# A minibinder for Asr7657: review of interface replacements

The starting design is a 92-residue minibinder that sets its first and fourth helices against Asr7657, a protein from Nostocales. All structures and binding changes described here are computed predictions rather than measurements.

Target sequence: MTYMTSIERIGRAQAIQESIAEVLEARFNQVTLELIEQVNKIYELDKLKQLLRRASITESISEFGQQLSQENTDT

Starting design: SNKTDEELKYIIRVILQVFIEKAKTSGGKDAPTLIAKYEAKRDSLLALVDKDKEAVLIQILEFLEKNKNFIDKQVFLDLKRDTEDMLVIVRN

Structure prediction before any mutation:
Amino acid sequence: MTYMTSIERIGRAQAIQESIAEVLEARFNQVTLELIEQVNKIYELDKLKQLLRRASITESISEFGQQLSQENTDT
Amino acid sequence: SNKTDEELKYIIRVILQVFIEKAKTSGGKDAPTLIAKYEAKRDSLLALVDKDKEAVLIQILEFLEKNKNFIDKQVFLDLKRDTEDMLVIVRN
């Protein structure tokens, strides 16, 4: 059995998802339910870490949302 | 609390958060009622951890089976497998 379980991976993903929402709220004073829904569909930790970095540097919620839509349309 | 208590609390929180987030996205006008139901289940299970760890895990498995069609199938299988593994540990 490895050190990382599926529950631990899912829990880590949830924490990063919450952090993304917190950063966007702190920077822009708003986070829409639709944006939260899109972020919460992502469980890949590498993608979530990249999105957290983008949330920290993005110029607007709209720009972040466009980047997020590109992640969700890639295969 | 001991290490096993904290692991069970973590399991409970992760599992019920999956259902809470799904209720937010897919519950529509029923979302507040569904969220309240899942939060109550989480709190009930958390309160049981220091009393009966086996009962916590059995109730989680029953909850997962009863509600499996509400969440992604692969997520359900992952949660079930890890919960079953923990039940083996608690029984030994």

On binder helix 1, Tyr10, Ile11 and Val14 gather around target Ile7. Val14 also meets target Ile10 and Gly11 and makes a backbone hydrogen bond to target Gln14. Farther along, binder Gln17 rests against target Gln14, and Thr25 against target Glu37.

On binder helix 4, Asp78 forms a salt bridge with target Arg9, Leu79 covers target Ile10, and Arg81 hydrogen-bonds to target Ser6. Asp82 hydrogen-bonds to the backbone of target Ser6 and Ile7. Throughout, residues belong to the binder unless marked as the target's.

## Tyr10 to Gln, Thr25 to Asn

Glutamine in place of Tyr10, with asparagine in place of Thr25, is predicted to be damaging. In the starting design, Tyr10 lies against target Ile7 and Glu8, and Thr25 against target Glu37. The candidate cannot be placed reliably, so the loss of aromatic cover is only a possible cause. The start remains the running best.

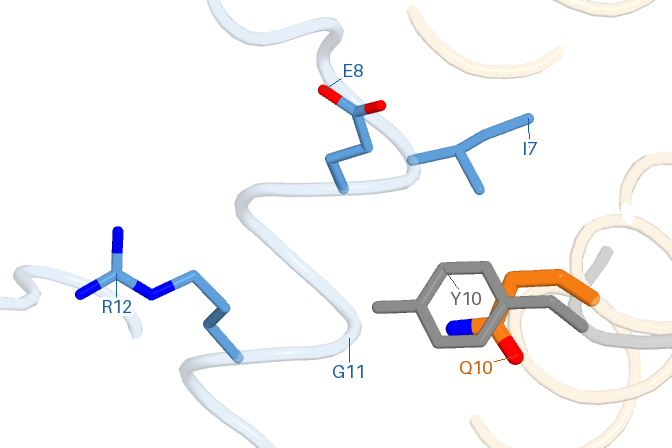
Glutamine (orange) in place of Tyr10 (gray), with target Ile7, Glu8, Gly11 and Arg12 in blue. Dashes in these pictures mark polar contacts in a single prediction; the text counts only contacts that most of the models share.

## Val14 to Ser, Thr83 to Leu

Computed binding goes down sharply with serine in place of Val14 and leucine in place of Thr83. Val14 sits among target Ile7, Ile10 and Gly11, whereas Thr83 only grazes target Ile7. The new arrangement is uncertain, but a small hydroxyl group probably suits this nonpolar patch poorly.

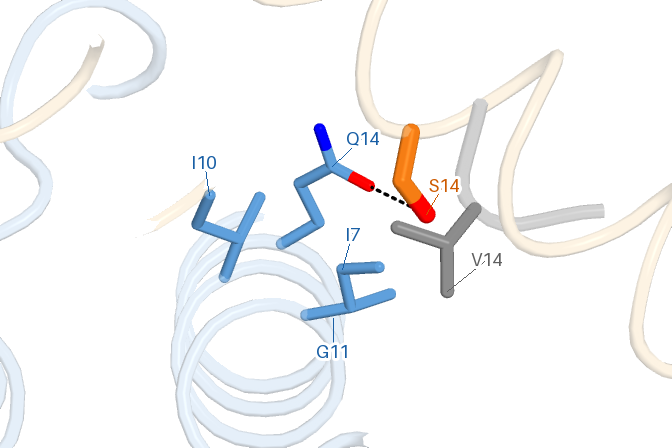
Serine in place of Val14, with target Ile7, Ile10, Gly11 and Gln14.

## Val14 to Ala, Asp82 to Gly

With alanine in place of Val14 and glycine in place of Asp82, predicted affinity is lower. Alanine offers target Ile7 and Ile10 less surface, while glycine removes the carboxylate facing the target backbone and tends to loosen helices. Either could matter, and no dependable structure distinguishes them.

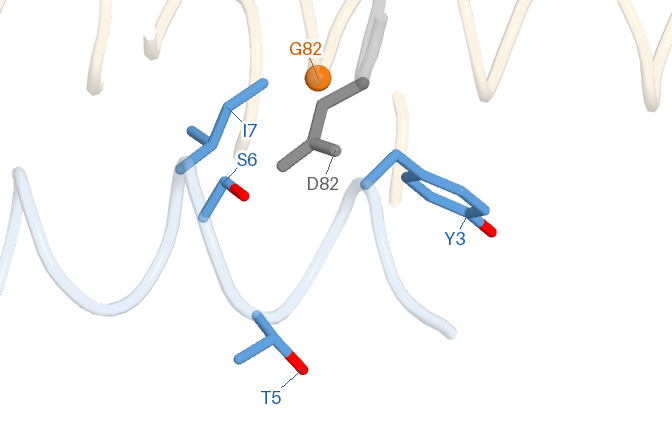
Glycine in place of Asp82, with target Tyr3, Thr5, Ser6 and Ile7.

## Val18 to Ile, Val75 to Ala

Isoleucine in place of Val18 and alanine in place of Val75 are together predicted to be severely damaging. Both valines lightly touch target Ile10, and Val18 also brushes target Gln14. Such slight contacts do not explain so large a loss, and the candidate's position is unresolved.

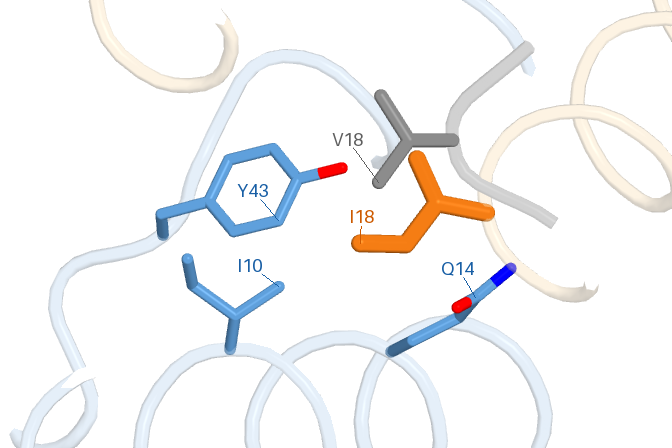
Isoleucine in place of Val18, with target Ile10, Gln14 and Tyr43.

## Gln17 to Met, Leu79 to His

Predicted affinity is much lower with methionine in place of binder Gln17 and histidine in place of Leu79. The original residues lie against target Gln14 and Ile10, respectively. A polar ring may be a poor neighbor for that isoleucine, though there is no trustworthy model of the new contacts.

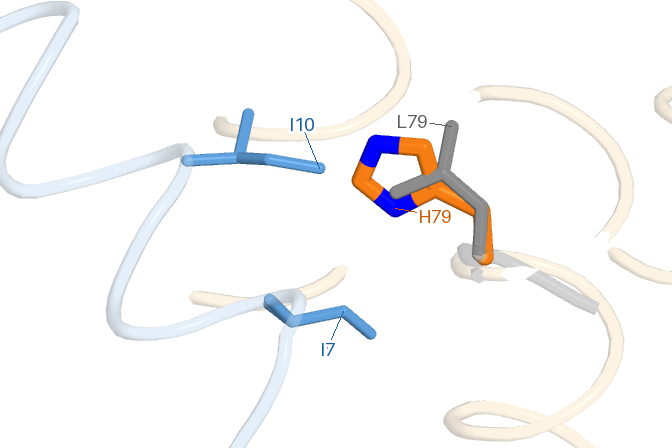
Histidine in place of Leu79, laid onto the earlier design's pose, with target Ile7 and Ile10.

## Asp78 to Asn, Asp85 to Phe

Asparagine in place of Asp78, alongside phenylalanine in place of Asp85, brings computed binding down. A neutral amide cannot keep the salt bridge to target Arg9, which may contribute. Asp85 has no consistent target partner, and where the phenylalanine ends up is unclear because the whole complex is uncertain.

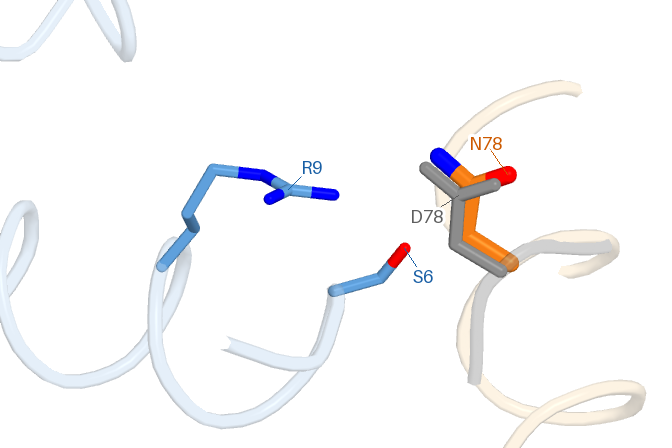
Asparagine in place of Asp78, with target Ser6 and Arg9.

## Tyr10 to Lys, Val18 to Asn

Lysine in place of Tyr10 with asparagine in place of Val18 is predicted to be highly damaging. No clear binding geometry emerges. The pair puts a charge where a ring covers target Ile7 and an amide near target Ile10, plausibly making this face too polar.

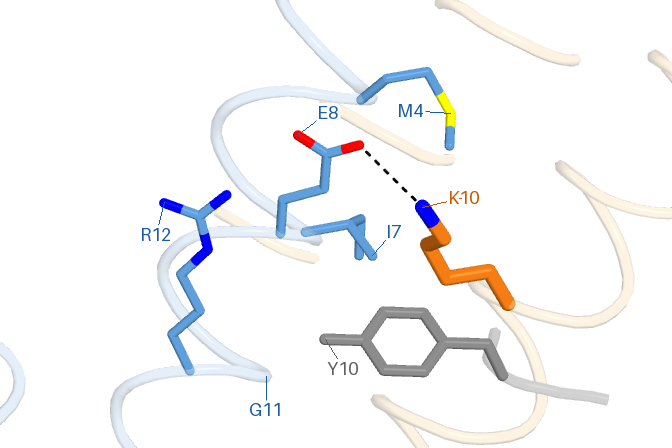
Lysine in place of Tyr10, with target Met4, Ile7, Glu8 and Arg12.

## Glu21 to Asn, Lys24 to Gln

With asparagine in place of Glu21 and glutamine in place of Lys24, computed binding goes up sharply. Glu21 only skims target Asn40, while Asn21 skims target Gln14 and Gln17 as well. Position 24 stays in marginal contact with target Leu33.

These light contacts hardly account for the size of the gain. One possibility is that a short, neutral side chain sits more easily among the target's amides than a carboxylate, which is costly to shield from water. Both replacements enter the running best.

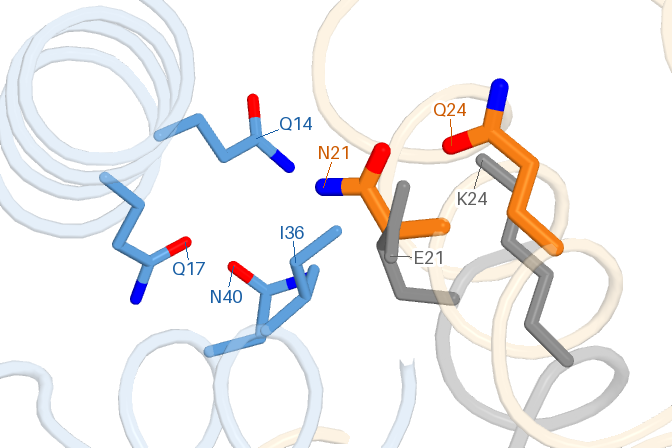
Asparagine in place of Glu21 and glutamine in place of Lys24, with target Gln14, Gln17, Ile36 and Asn40.

## Lys3 to Val, Gln24 to Lys

Predicted affinity is higher with valine in place of Lys3 and lysine in place of Gln24. Lys3, in a loop, has no lasting target contact, but Val3 leans on the ring of target Tyr3. Elsewhere, Asp82 gains packing against target Ser6, and Met86 against target Met4, so closer engagement of the target's N-terminal stretch may explain the gain.

The restored Lys24 still only grazes target Leu33, hinting that Asn21 matters more in the preceding pair. This candidate becomes the running best, differing from the start by Val3 and Asn21.

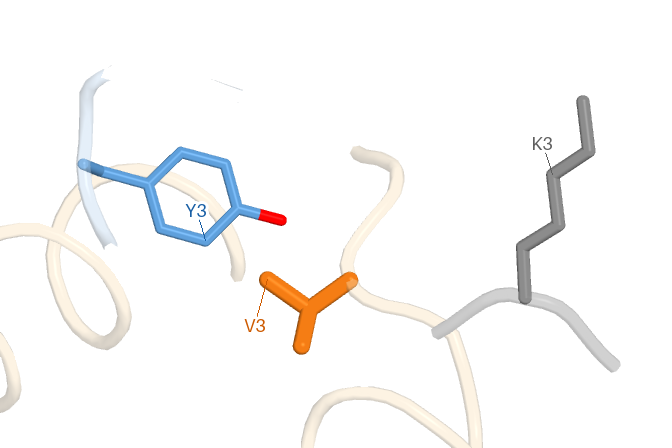
Valine in place of Lys3 beside target Tyr3, with the old binder laid onto the new pose.

## Lys24 to Trp, Asp78 to Tyr

Tryptophan in place of Lys24 and tyrosine in place of Asp78 send computed binding steeply down. Trp24 makes fuller contact with target Leu33, and Tyr78 still meets target Ser6. However, the salt bridge to target Arg9 disappears and Tyr10 leaves target Ile7. Extra packing at the edge apparently cannot repay these losses.

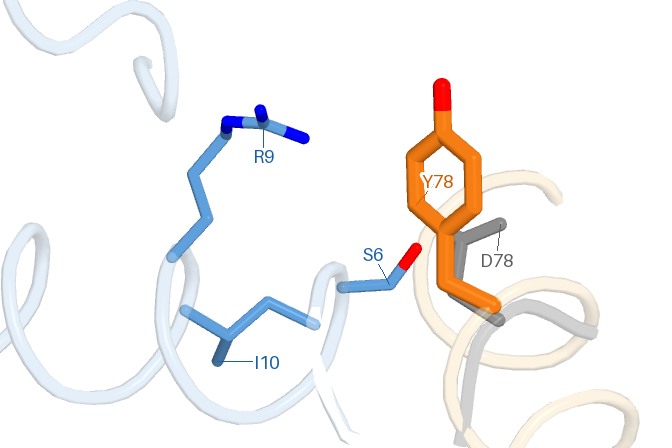
Tyrosine in place of Asp78, with target Ser6, Arg9 and Ile10.

## Glu7 to Phe, Asp78 to Thr

Phenylalanine in place of Glu7, with threonine in place of Asp78, is predicted to be damaging. Glu7 hydrogen-bonds to target Tyr3 and lies against target Met4, whereas Phe7 meets target Glu8 instead. Thr78 keeps target Ser6 and adds target Ile10 but gives up the salt bridge.

Although Leu79 now reaches target Ile7, Val3 loses target Tyr3, and Tyr10 loses target Met4 and Ile7. The two acidic residues may help hold the surrounding packing in register.

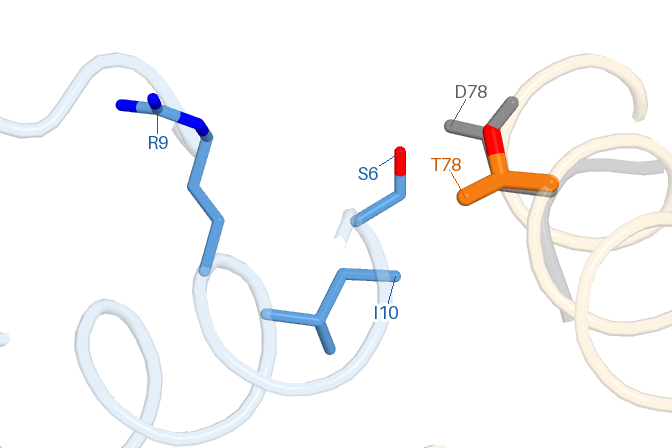
Threonine in place of Asp78, with target Ser6, Arg9 and Ile10.

## Glu7 to Asp, Ile11 to Tyr

Computed binding goes down with aspartate in place of Glu7 and tyrosine in place of Ile11. Asp7 keeps the charge but no steady contact, suggesting that glutamate's reach matters. Tyr11 stays on target Ile7 and trades target Met4 for packing and a hydrogen bond with target Glu8. Again, Val3 parts from target Tyr3, and Tyr10 from target Met4 and Ile7.

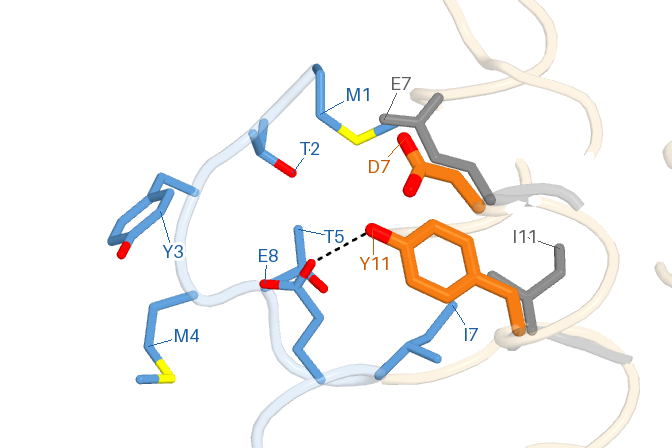
Tyrosine in place of Ile11 and aspartate in place of Glu7, with target Tyr3, Met4, Ile7 and Glu8.

## Asn2 to Asp, Val14 to Met

Aspartate in place of Asn2 and methionine in place of Val14 leave predicted affinity far lower. Asn2 only brushes target Tyr3, so suspicion falls on the central valine. Target Gly11, lacking a side chain, lets the helices approach closely, and methionine may be too long for the gap. The modelled complex is too uncertain to confirm this.

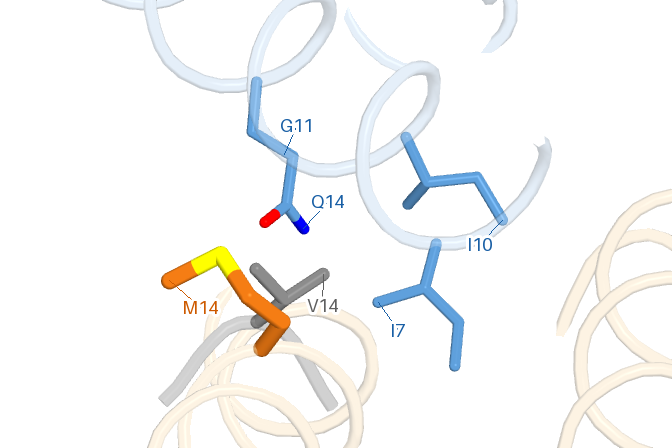
Methionine in place of Val14, with target Ile7, Ile10, Gly11 and Gln14.

## Ile11 to Met, Leu79 to Ala

Methionine in place of Ile11, with alanine in place of Leu79, is predicted to be advantageous. Met11 keeps the contacts with target Met4 and Ile7, while Ala79 gives up target Ile10 and just reaches target Ile7. Ile15 now settles against target Ile7, and Asp82 adds a hydrogen bond to the backbone of target Thr5, although Val3 loses target Tyr3.

A flexible side chain on one helix and less bulk on the other may let the target seat more snugly, but neither replacement is tested alone. Both are carried into the running best.

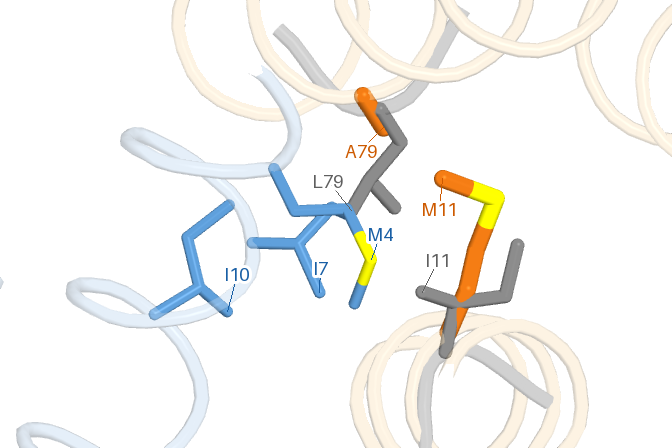
Methionine in place of Ile11 and alanine in place of Leu79, with target Met4, Ile7 and Ile10.

## Ala79 to Ser, Ile89 to Leu

Serine in place of Ala79 and leucine in place of Ile89 are predicted to be tolerated, with binding about unchanged. Ser79 lightly touches target Ile7 and Ile10, and Leu89 keeps target Tyr3 while adding target Met1. Both roughly preserve size, which may explain the even result. The running best keeps Ala79 and Ile89.

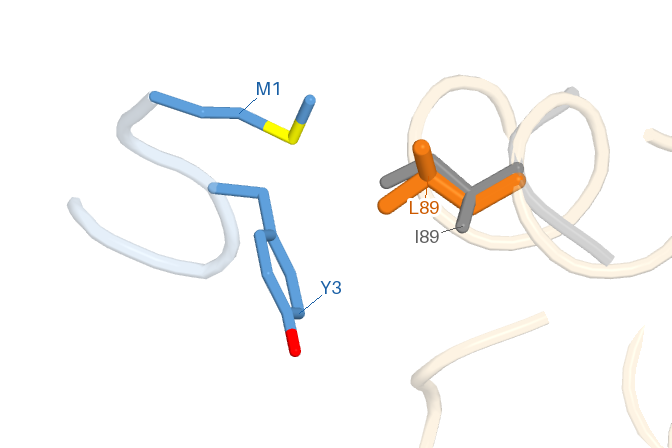
Leucine in place of Ile89, with target Met1 and Tyr3.

## Ser26 to Arg, Asp82 to Asn

With arginine in place of Ser26 and asparagine in place of Asp82, predicted affinity is lower. Ser26 hydrogen-bonds to target Glu37, but Arg26 finds no stable partner despite its complementary charge.

Asp82 bonds to the backbone of target Thr5, Ser6 and Ile7, at the start of a helix, where free NH groups generally favor a carboxylate. Asn82 shifts to the backbone of target Tyr3 and Met4, and both Met11 and Met86 lose target Met4. Either disrupted site could contribute.

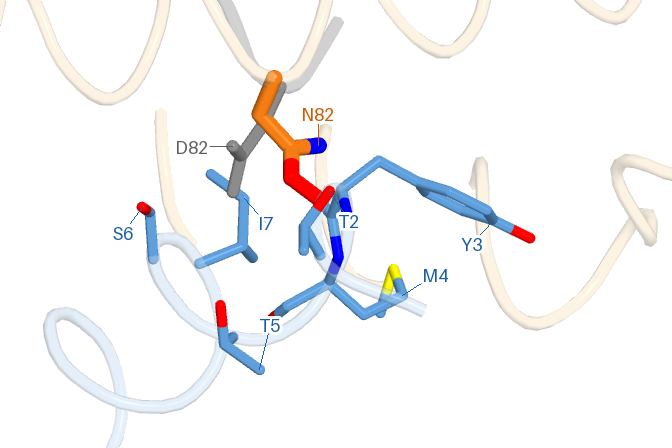
Asparagine in place of Asp82, with target residues Thr2 through Ile7.

## Glu7 to Trp, Val18 to Ser

Computed binding goes down with tryptophan in place of Glu7 and serine in place of Val18. Ser18 gains a hydrogen bond to target Gln14, but Trp7 abandons target Tyr3 and Met4 for target Thr5 and Ile7. Tyr10, Met11 and Asp82 all lose target Met4 too. Every candidate replacing Glu7 sheds contacts with that methionine, suggesting that the glutamate helps position the target's loop.

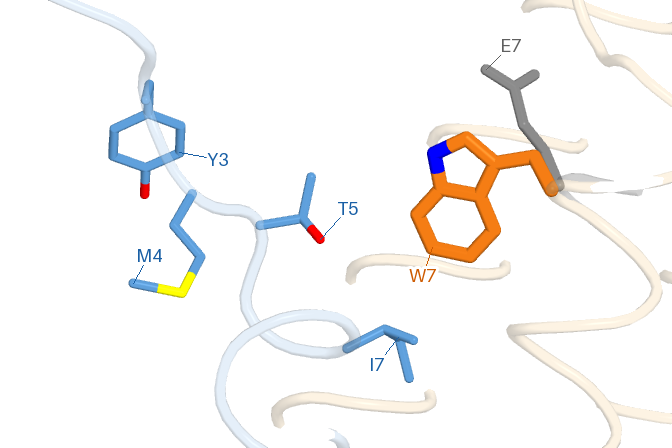
Tryptophan in place of Glu7, with target Tyr3, Met4, Thr5 and Ile7.

## Val14 to Phe, Ser26 to Tyr

Phenylalanine in place of Val14 and tyrosine in place of Ser26 are predicted to be strongly damaging. One ring may crowd target Ile7, Ile10 and Gly11, and the other may forfeit the hydrogen bond to target Glu37. Without a reliable placement, both explanations remain tentative.

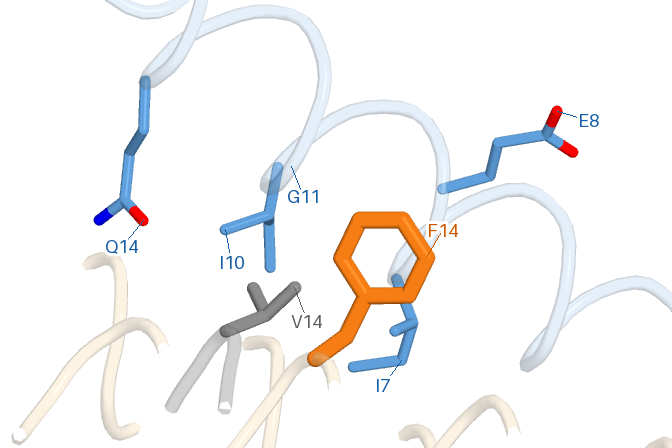
Phenylalanine in place of Val14, with target Ile7, Ile10, Gly11 and Gln14.

## The final design: Val3, Met11, Asn21 and Ala79

The best design overall has valine in place of Lys3, methionine in place of Ile11, asparagine in place of Glu21 and alanine in place of Leu79. Its predicted affinity is much higher than the start's, and its interface is modelled with confidence.

Final sequence: SNVTDEELKYMIRVILQVFINKAKTSGGKDAPTLIAKYEAKRDSLLALVDKDKEAVLIQILEFLEKNKNFIDKQVFLDAKRDTEDMLVIVRN

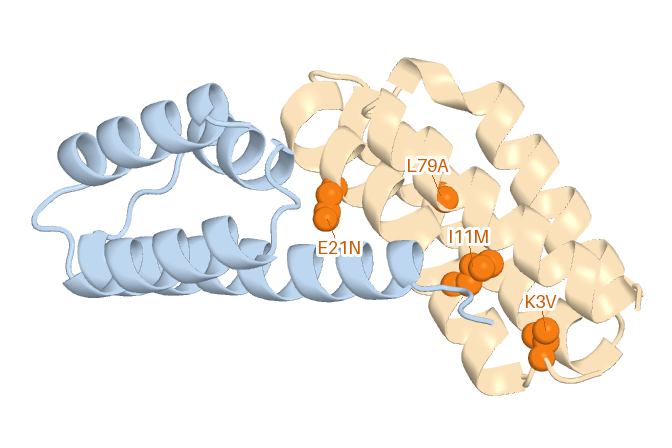
The final complex, with the target pale blue, the binder pale orange and side chains that differ from the start as orange spheres.

## What this target wants from a binder

The predictions favor a largely nonpolar cradle for target Met4 and Ile7, built from binder Tyr10, Met11, Val14, Ile15 and Met86. Position 14 appears to need valine's compact shape: candidates with serine, alanine, methionine or phenylalanine all fare worse, though each carries a second replacement. Isoleucine or leucine at position 89 can cover target Tyr3.

Around this core, they favor Asp82 at the start of the target helix, Glu7 reaching target Tyr3, and Ser26 beside target Glu37. Aspartate also seems preferred at position 78, although in the final model it rests against target Ser6 without the earlier salt bridge. Neutral asparagine at position 21 and a small residue at position 79 accompany higher predicted affinity, with neither effect isolated.

The predictions argue against making the core more polar, enlarging position 14, or replacing the acidic residues at positions 7, 78 and 82. Added aromatic bulk deserves particular caution, because the new contacts it makes repeatedly come with lost packing around target Met4 or Ile7.